Mutating a nanobody against acyl-CoA-binding protein

The target is acyl-CoA-binding protein from a Deltaproteobacteria bacterium: MVLNDDFKSAAERVTQLPKRPPNDILLQLYALFKQSTVGDVTGDRPGFADFEGRAKFDAWNKLQGKSADEAKQEYISLVEKLEQDAAG

The starting nanobody, numbered sequentially along its chain, is: QVQLQESGGGLVQTGGSLRLSCKASGRTSSIEAMAWSRQAPGKQREFVASILLILGITYYSGSVKGRFTVSRDNAKETVYLQMNDLKPEDSAVYYCAASDSLLYPHDLKRYKYWGRGTQVTVSS

Modelled complex:
């Protein structure tokens, strides 16, 4: 209950960050979110011309086997760190 | 690779209601957010509402908050816009949009897939 509420809150707050995070952090946020909500990646890796789609798939695939609770905790921590950095 | 089809537009009196639908088809598993925008003649396209599809988190422009509700039906791959207490100022072509991004759901520049639009006309 508390973890799920904290996760949903973090997902709301990350959409309002004042600056776009670096690409590697964006991929990490995406991968942790998908692992938290959907679990292990499924489906085909996007075609090689879809560079962004492949990067997202690959980042998510690296989290294969990570539990939803672990992924939620890591997502929350990453969002909190990003908010701390933005506050200066 | 994603197609969006809006429906439900039409002519309605001031104070009336309409419900717009947007059906997504094609490679829909990559979609993380969907939005509604509108464009009236002579005006710039403006953000109306959006929804993050997995958690159902919603966002509204100030001009429609309290009157419009965005929702989704995951099984039907469809997003809805319930428009209540309609005003002549709401008259516009309403466009459905979709994004593969979880960030900045209010920023129309993040939306890569767009429908053809459906006309909403509110008579006084």
């Amino acid at each position: 209950m508390v973890l799920n509420d904290d996760f949903k809150s973090a997902a709301e707050r990350v959409t309002q960050l004042p600056k776009r995070p670096p690409n590697d952090i964006l991929l990490q946020l995406y991968a942790l979110f998908k692992q938290s909500t959907v679990g292990d990646v499924t489906g085909d890796r996007p075609g090689f011309a879809d560079f962004e789609g492949r990067a997202k798939f690959d980042a998510w695939n690296k989290l294969q086997g990570k539990s939803a609770d672990e992924a939620k905790q890591e997502y929350i921590s990453l969002v909190e760190k990003l908010e701390q950095d933005a506050a200066g | 690779q994603v197609q969006l089809q809006e429906s439900g537009g039409g002519l309605v009196q001031t104070g009336g209601s309409l419900r717009l639908s947007c059906k997504a088809s094609g490679r829909t598993s990559s979609i993380e957010a969907m939005a509604w925008s509108r464009q009236a003649p002579g005006k710039q396209r403006e953000f109306v509402a959006s929804i993050l599809l997995i958690l159902g988190i919603t966002y509204y422009s100030g001009s429609v908050k309290g009157r419009f509700t965005v929702s989704r039906d995951n099984a039907k791959e469809t997003v809805y816009l319930q428009m209540n207490d309609l005003k002549p100022e709401d008259s516009a072509v309403y466009y459905c949009a979709a994004s593969d991004s979880l960030l900045y759901p209010h920023d129309l520049k993040r939306y890569k897939y767009w429908g053809r639009g459906t006309q909403v006309t509110v008579s006084s």

Every structure here is computed, and every statement about binding is a prediction drawn from a modelled interface, not a measurement.

What happens when the nanobody's CDR3 loop takes Leu102Lys, Leu103Arg and Tyr104Phe together?

Prediction: The variant is predicted to bind worse than the starting design, which remains the reference. Originally, Leu102 rests on target Phe33, Leu103 meets target Val14 and Leu26, and Tyr104 hydrogen-bonds to the backbone of target Lys19. The variant cannot be placed reliably. Putting charges against hydrophobic surface and removing a hydroxyl could both be costly, but their effects cannot be separated here.

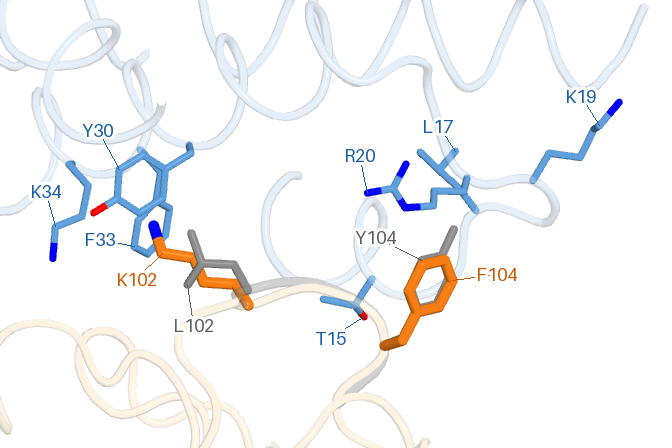
Tyr104Phe and Leu102Lys are laid onto the earlier pose, with old side chains gray, new ones orange, and target residues, including Lys19 and Phe33, blue. Each close-up shows one of several predicted models, with close polar atoms joined by dashes; some don't hold up in repeat predictions, and the text doesn't count them.

How does Leu55Tyr, in CDR2, fare?

Prediction: It underperforms in silico and is dropped. Leu55 lies against the target's Phe7, Lys8 and Phe33, whereas the tyrosine variant has no dependable pose. Aromatic neighbours might seem to invite another ring, but tyrosine may be too bulky or too polar for this spot.

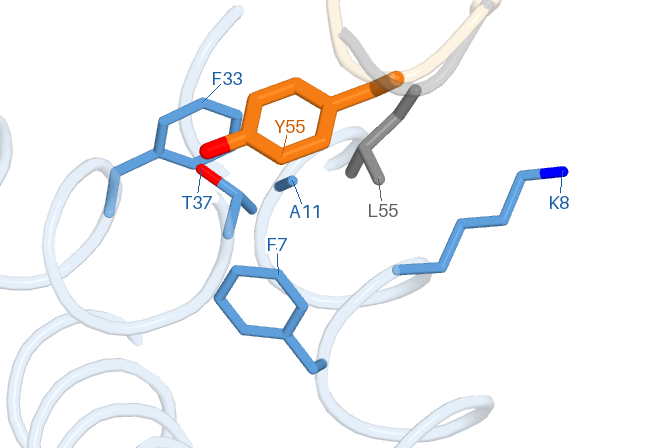
Leu55Tyr is superimposed on the earlier pose beside target Phe7, Lys8 and Phe33.

What does Arg110Leu do in CDR3?

Prediction: The modelled interaction is about as strong as before, so the reference stands. Arg110 sits near another positive residue, the target's Arg20. Leucine removes that pairing but finds no lasting contact, while binder Leu102 picks up target Tyr30. Relieving the like charges is apparently not enough by itself.

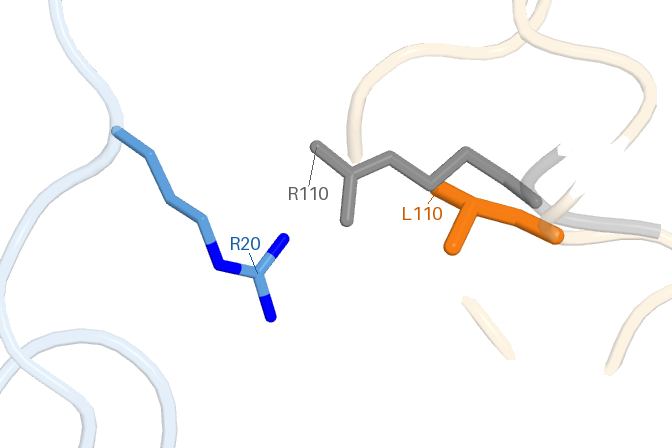
Arg110Leu is shown with target Arg20.

Suppose Tyr59Phe in CDR2 comes with Leu103Ile and Pro105Leu in CDR3: what follows?

Prediction: This variant is predicted to bind better and becomes the reference. Residue 59 trades a hydrogen bond to target Thr15 for packing against Glu12 and Thr15. Ile103 keeps leucine's target partners, Val14 and Leu26. Where Pro105 simply leaned on target Thr15, Leu105 hydrogen-bonds to it through its backbone, as binder Tyr104 now does too. On target Phe33, binder Leu52 gains a contact and Ile54 loses one.

Proline lacks a backbone NH and restricts a loop's shape, so replacing it plausibly permits the new bonds. Still, no single mutation can claim the credit.

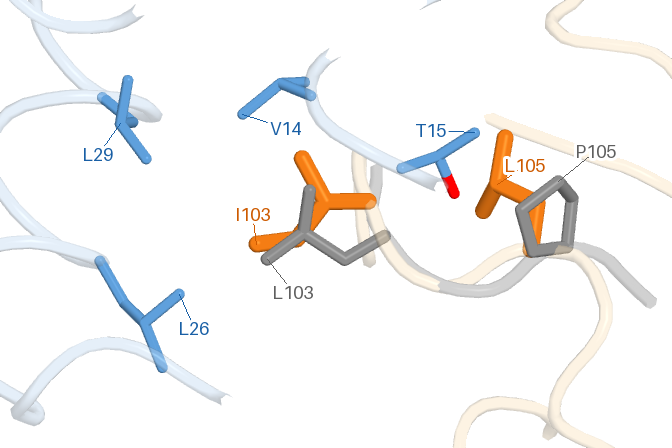
Leu103Ile and Pro105Leu appear with target Val14, Thr15, Leu26 and Leu29.

What comes of shortening a CDR2 side chain with Ile54Val?

Prediction: Predicted affinity is essentially unchanged, and isoleucine stays. Ile54 touches target Thr37, and valine touches both Thr37 and Phe33. An added contact in a model does not necessarily bring an advantage.

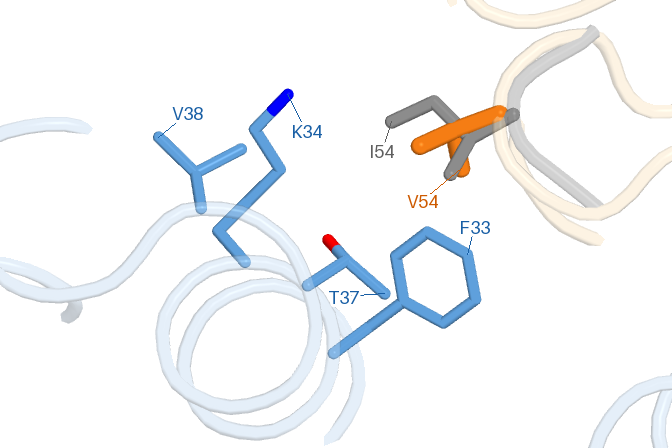
Ile54Val is drawn among target Phe33, Lys34, Thr37 and Val38.

How about exchanging one ring for another in CDR3, with Tyr104His?

Prediction: The modelled interaction gets weaker, so tyrosine is retained. In the reference, Tyr104 nestles against target Thr15, Leu17, Arg20 and Pro21, and hydrogen-bonds to Thr15 and the backbone of Lys19. The histidine variant's placement is uncertain. Its smaller ring probably cannot both cover this target loop and reach its backbone.

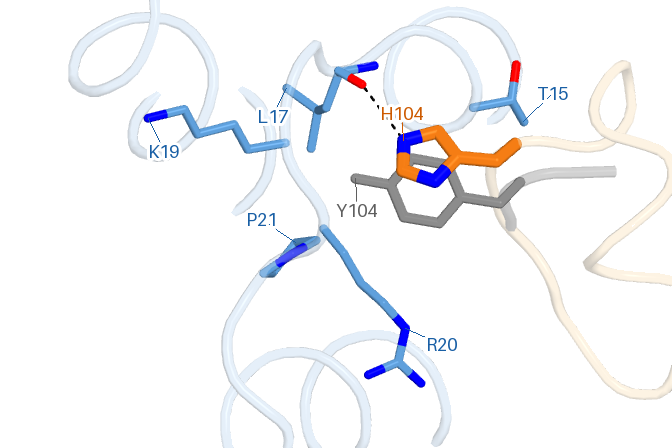
Tyr104His is seen with target Thr15, Leu17, Lys19, Arg20 and Pro21.

Where does Lys112Arg, also in CDR3, leave the design?

Prediction: It performs about equally in silico and is not adopted. Lys112 forms a salt bridge with target Glu52, which arginine only grazes. Perhaps a nearby positive charge suffices, or perhaps this bridge contributes little.

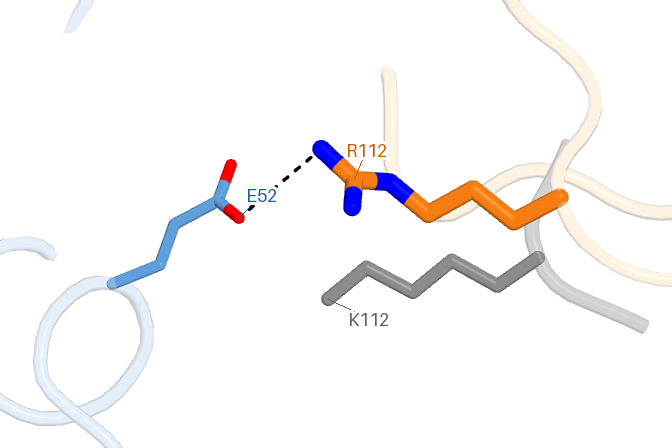
Lys112Arg is pictured with target Glu52.

What is the combined effect of Phe59Leu in CDR2 and Ile103Thr and Leu105Pro in CDR3?

Prediction: Predicted affinity is lower, and none of these is kept. In the reference, Phe59 covers target Glu12 and Thr15, Ile103 meets target Val14 and Leu26, and the Leu105 backbone bonds to target Thr15. The variant gives no trustworthy pose for comparison. The missing ring, a polar threonine on a hydrophobic patch and the returning proline are all possible causes.

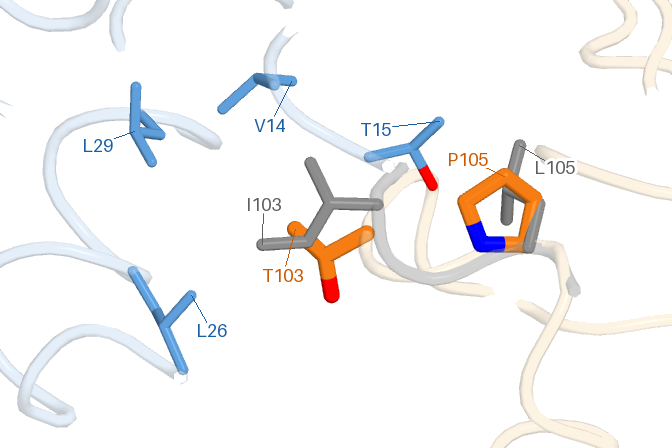
Ile103Thr and Leu105Pro are overlaid on the earlier pose near target Val14, Thr15, Leu26 and Leu29.

What should we expect from Leu102Thr in CDR3?

Prediction: The variant outperforms the reference in silico and replaces it. Leu102 contacts the target's Tyr30 and Phe33, while threonine keeps only Phe33. The contacts do not explain the gain, though a smaller, more polar side chain may be easier to accommodate here.

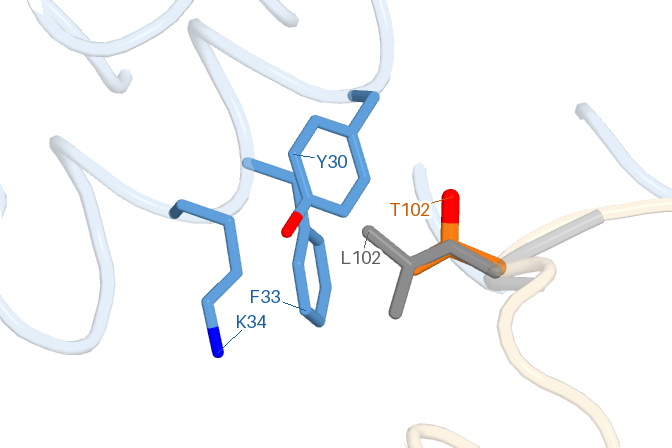
Leu102Thr is displayed beside target Tyr30, Phe33 and Lys34.

What if a CDR3 charge is reversed, with Arg110Glu?

Prediction: The modelled interaction gets stronger, and Glu110 is carried forward. The like-charge encounter with target Arg20 becomes a salt bridge, and binder Tyr104 gains a hydrogen bond to that arginine's backbone. Since leucine at 110 made little difference in an earlier reference, the benefit probably comes from creating an attraction more than from ending a repulsion.

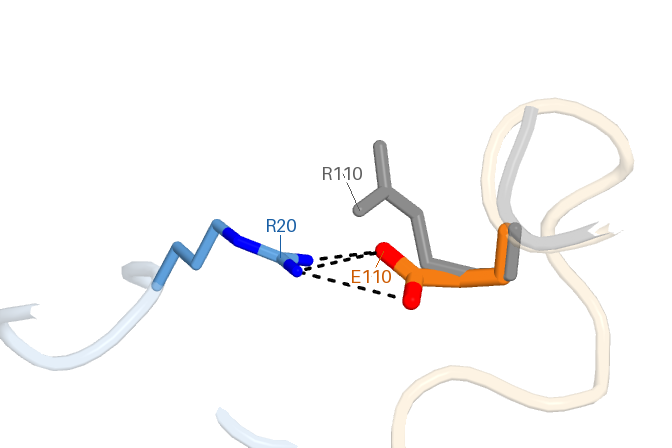
Arg110Glu appears alongside target Arg20.

How does the design respond to Ile57Val in CDR2?

Prediction: It is predicted to bind about as well, and the reference keeps Ile57. Isoleucine lies along the target helix at Lys8, Ala11 and Glu12. Valine no longer reaches Ala11 but holds the others, which suggests that this particular contact matters little.

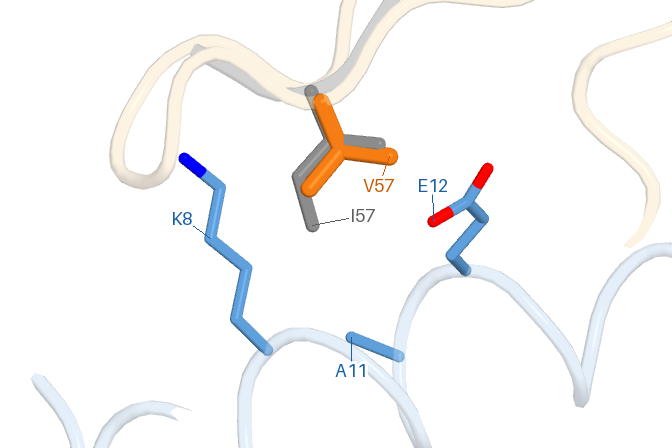
Ile57Val is shown against target Lys8, Ala11 and Glu12.

And what of Phe59Asp, a little further along CDR2?

Prediction: Predicted affinity is far lower, so Phe59 stays. The ring's packing against target Glu12 and Thr15 gives way to a glancing contact with Gln16. Binder Tyr104 and Leu105 also lose their backbone hydrogen bonds to target Thr15, and Tyr104 stops packing against it. A short, negative side chain is likely unwelcome near Glu12, and the ring may also help hold CDR3 in place.

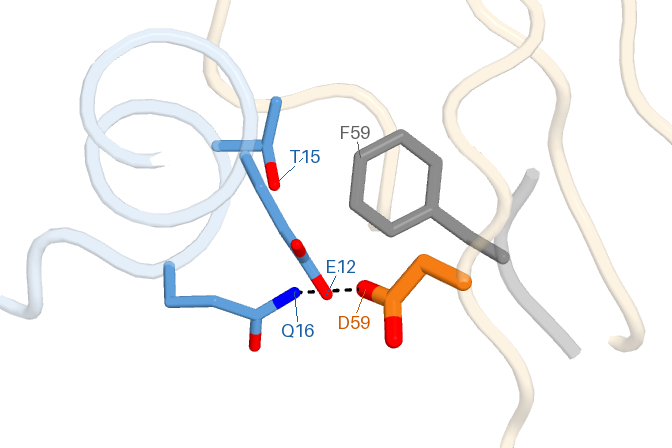
Phe59Asp is drawn with target Glu12, Thr15 and Gln16.

What difference does Ser101Pro make in CDR3?

Prediction: This variant underperforms by a wide margin in silico and is set aside. Serine only brushes target Lys56, and proline only brushes target Tyr30. Elsewhere, binder Asp100 gains contact with Tyr30, but Phe59 leaves target Glu12, and Tyr104 loses both its packing and its backbone bond to target Thr15. Proline's rigidity probably reshapes the loop, so even a residue that hardly meets the target can matter.

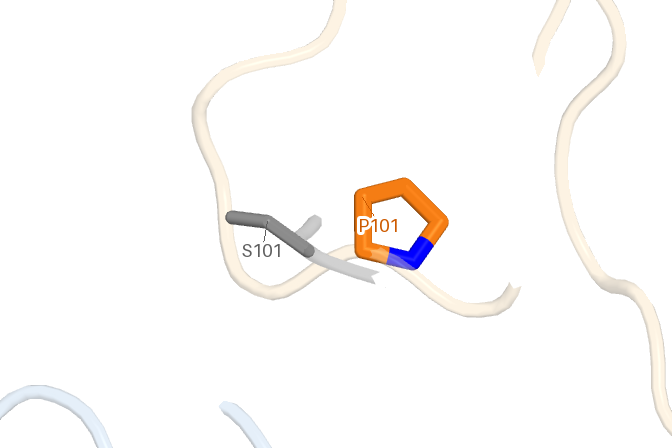
Ser101Pro is shown with no target residue near enough to draw.

What happens with Leu55Lys in CDR2?

Prediction: The modelled interaction gets much weaker, and leucine remains. Leu55 fits against target Phe7, Lys8 and Phe33, while the lysine variant yields no reliable arrangement. Lysine would bring a charge to a largely hydrophobic site, beside a target residue that is already positive. Together with the tyrosine result, this suggests a preference for a nonpolar side chain of moderate size.

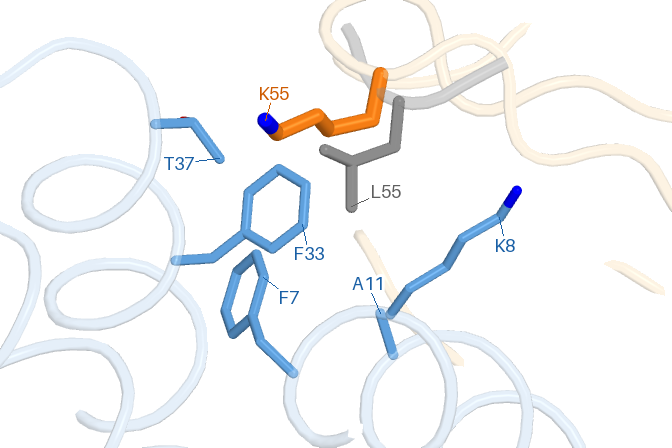
Leu55Lys is pictured among target Phe7, Lys8, Ala11, Phe33 and Thr37.

How does Ile54Ala, next door in CDR2, compare?

Prediction: Predicted affinity is higher, making this the new reference. By this stage Ile54 touches both Phe33 and Thr37 on the target, and alanine does the same, so the contacts offer no clear explanation. Valine made no real difference earlier and, like isoleucine, branches close to the backbone. Removing that branch may let the loop settle more comfortably.

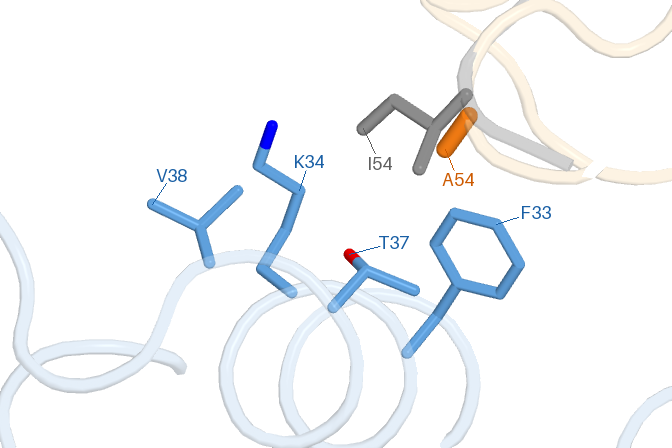
Ile54Ala is seen beside target Phe33, Lys34, Thr37 and Val38.

What does His106Asn bring to CDR3?

Prediction: The variant is predicted to bind better, and the mutation is kept. His106 rests on target Thr15, whereas asparagine only skims Thr15 and Gln16. Lighter contact does not itself account for the improvement, although a smaller residue might ease crowding there.

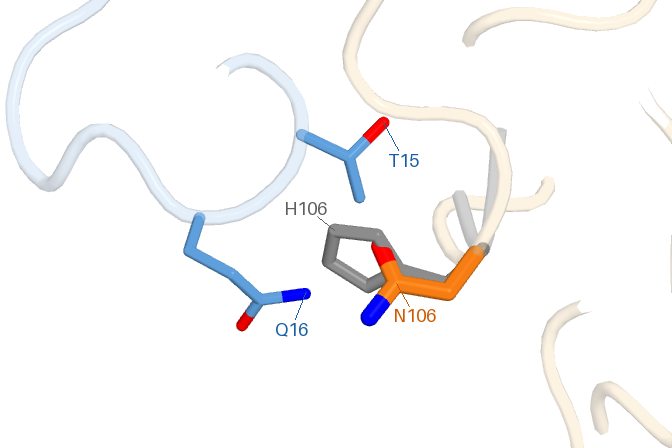
His106Asn appears with target Thr15 and Gln16.

This last variant is the best overall and is predicted to bind far better than the starting design, with a confidently modelled interface. It carries Ile54Ala, Tyr59Phe, Leu102Thr, Leu103Ile, Pro105Leu, His106Asn and Arg110Glu.

Its sequence is: QVQLQESGGGLVQTGGSLRLSCKASGRTSSIEAMAWSRQAPGKQREFVASILLALGITFYSGSVKGRFTVSRDNAKETVYLQMNDLKPEDSAVYYCAASDSTIYLNDLKEYKYWGRGTQVTVSS

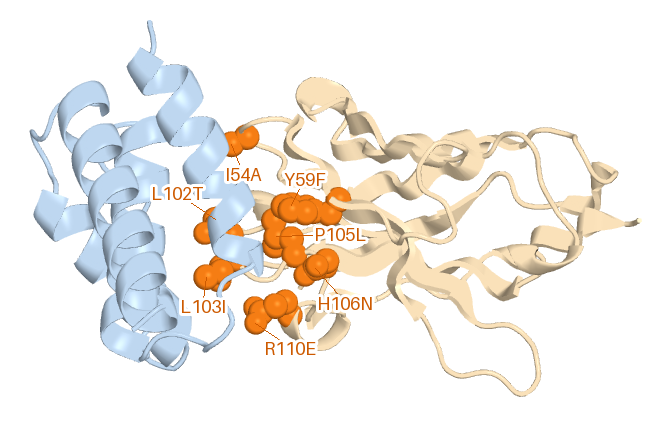
The whole final complex has the target in pale blue and the binder in pale orange, with side chains that differ from the start as orange spheres.

What, then, does this target want from a binder? The predictions favor nonpolar side chains against its helices: leucine at binder position 55 on target Phe7 and Phe33, phenylalanine at 59 over Glu12 and Thr15, and isoleucine at 103 on Val14 and Leu26, though 103 was never changed alone. Isoleucine and valine serve about equally at 57. Binder Tyr104 covers the target loop from Leu17 to Pro21 and, with Leu105, offers backbone hydrogen bonds to target Thr15.

Around these contacts, the predictions favor complementary charge, most clearly binder Glu110 opposite target Arg20. Binder Glu32, Asp100 and Lys112 also pair with target Lys34, Lys56 and Glu52, respectively, although the value of those bridges is not established. Smaller residues are preferred at some binder positions: alanine at 54, threonine at 102 and asparagine at 106.

The predictions argue against lysine or tyrosine at 55, aspartate at 59, histidine at 104 and proline at 101. Positive charges at 102 and 103, threonine at 103 and proline at 105 are also suspect, but only on the evidence of combined mutations.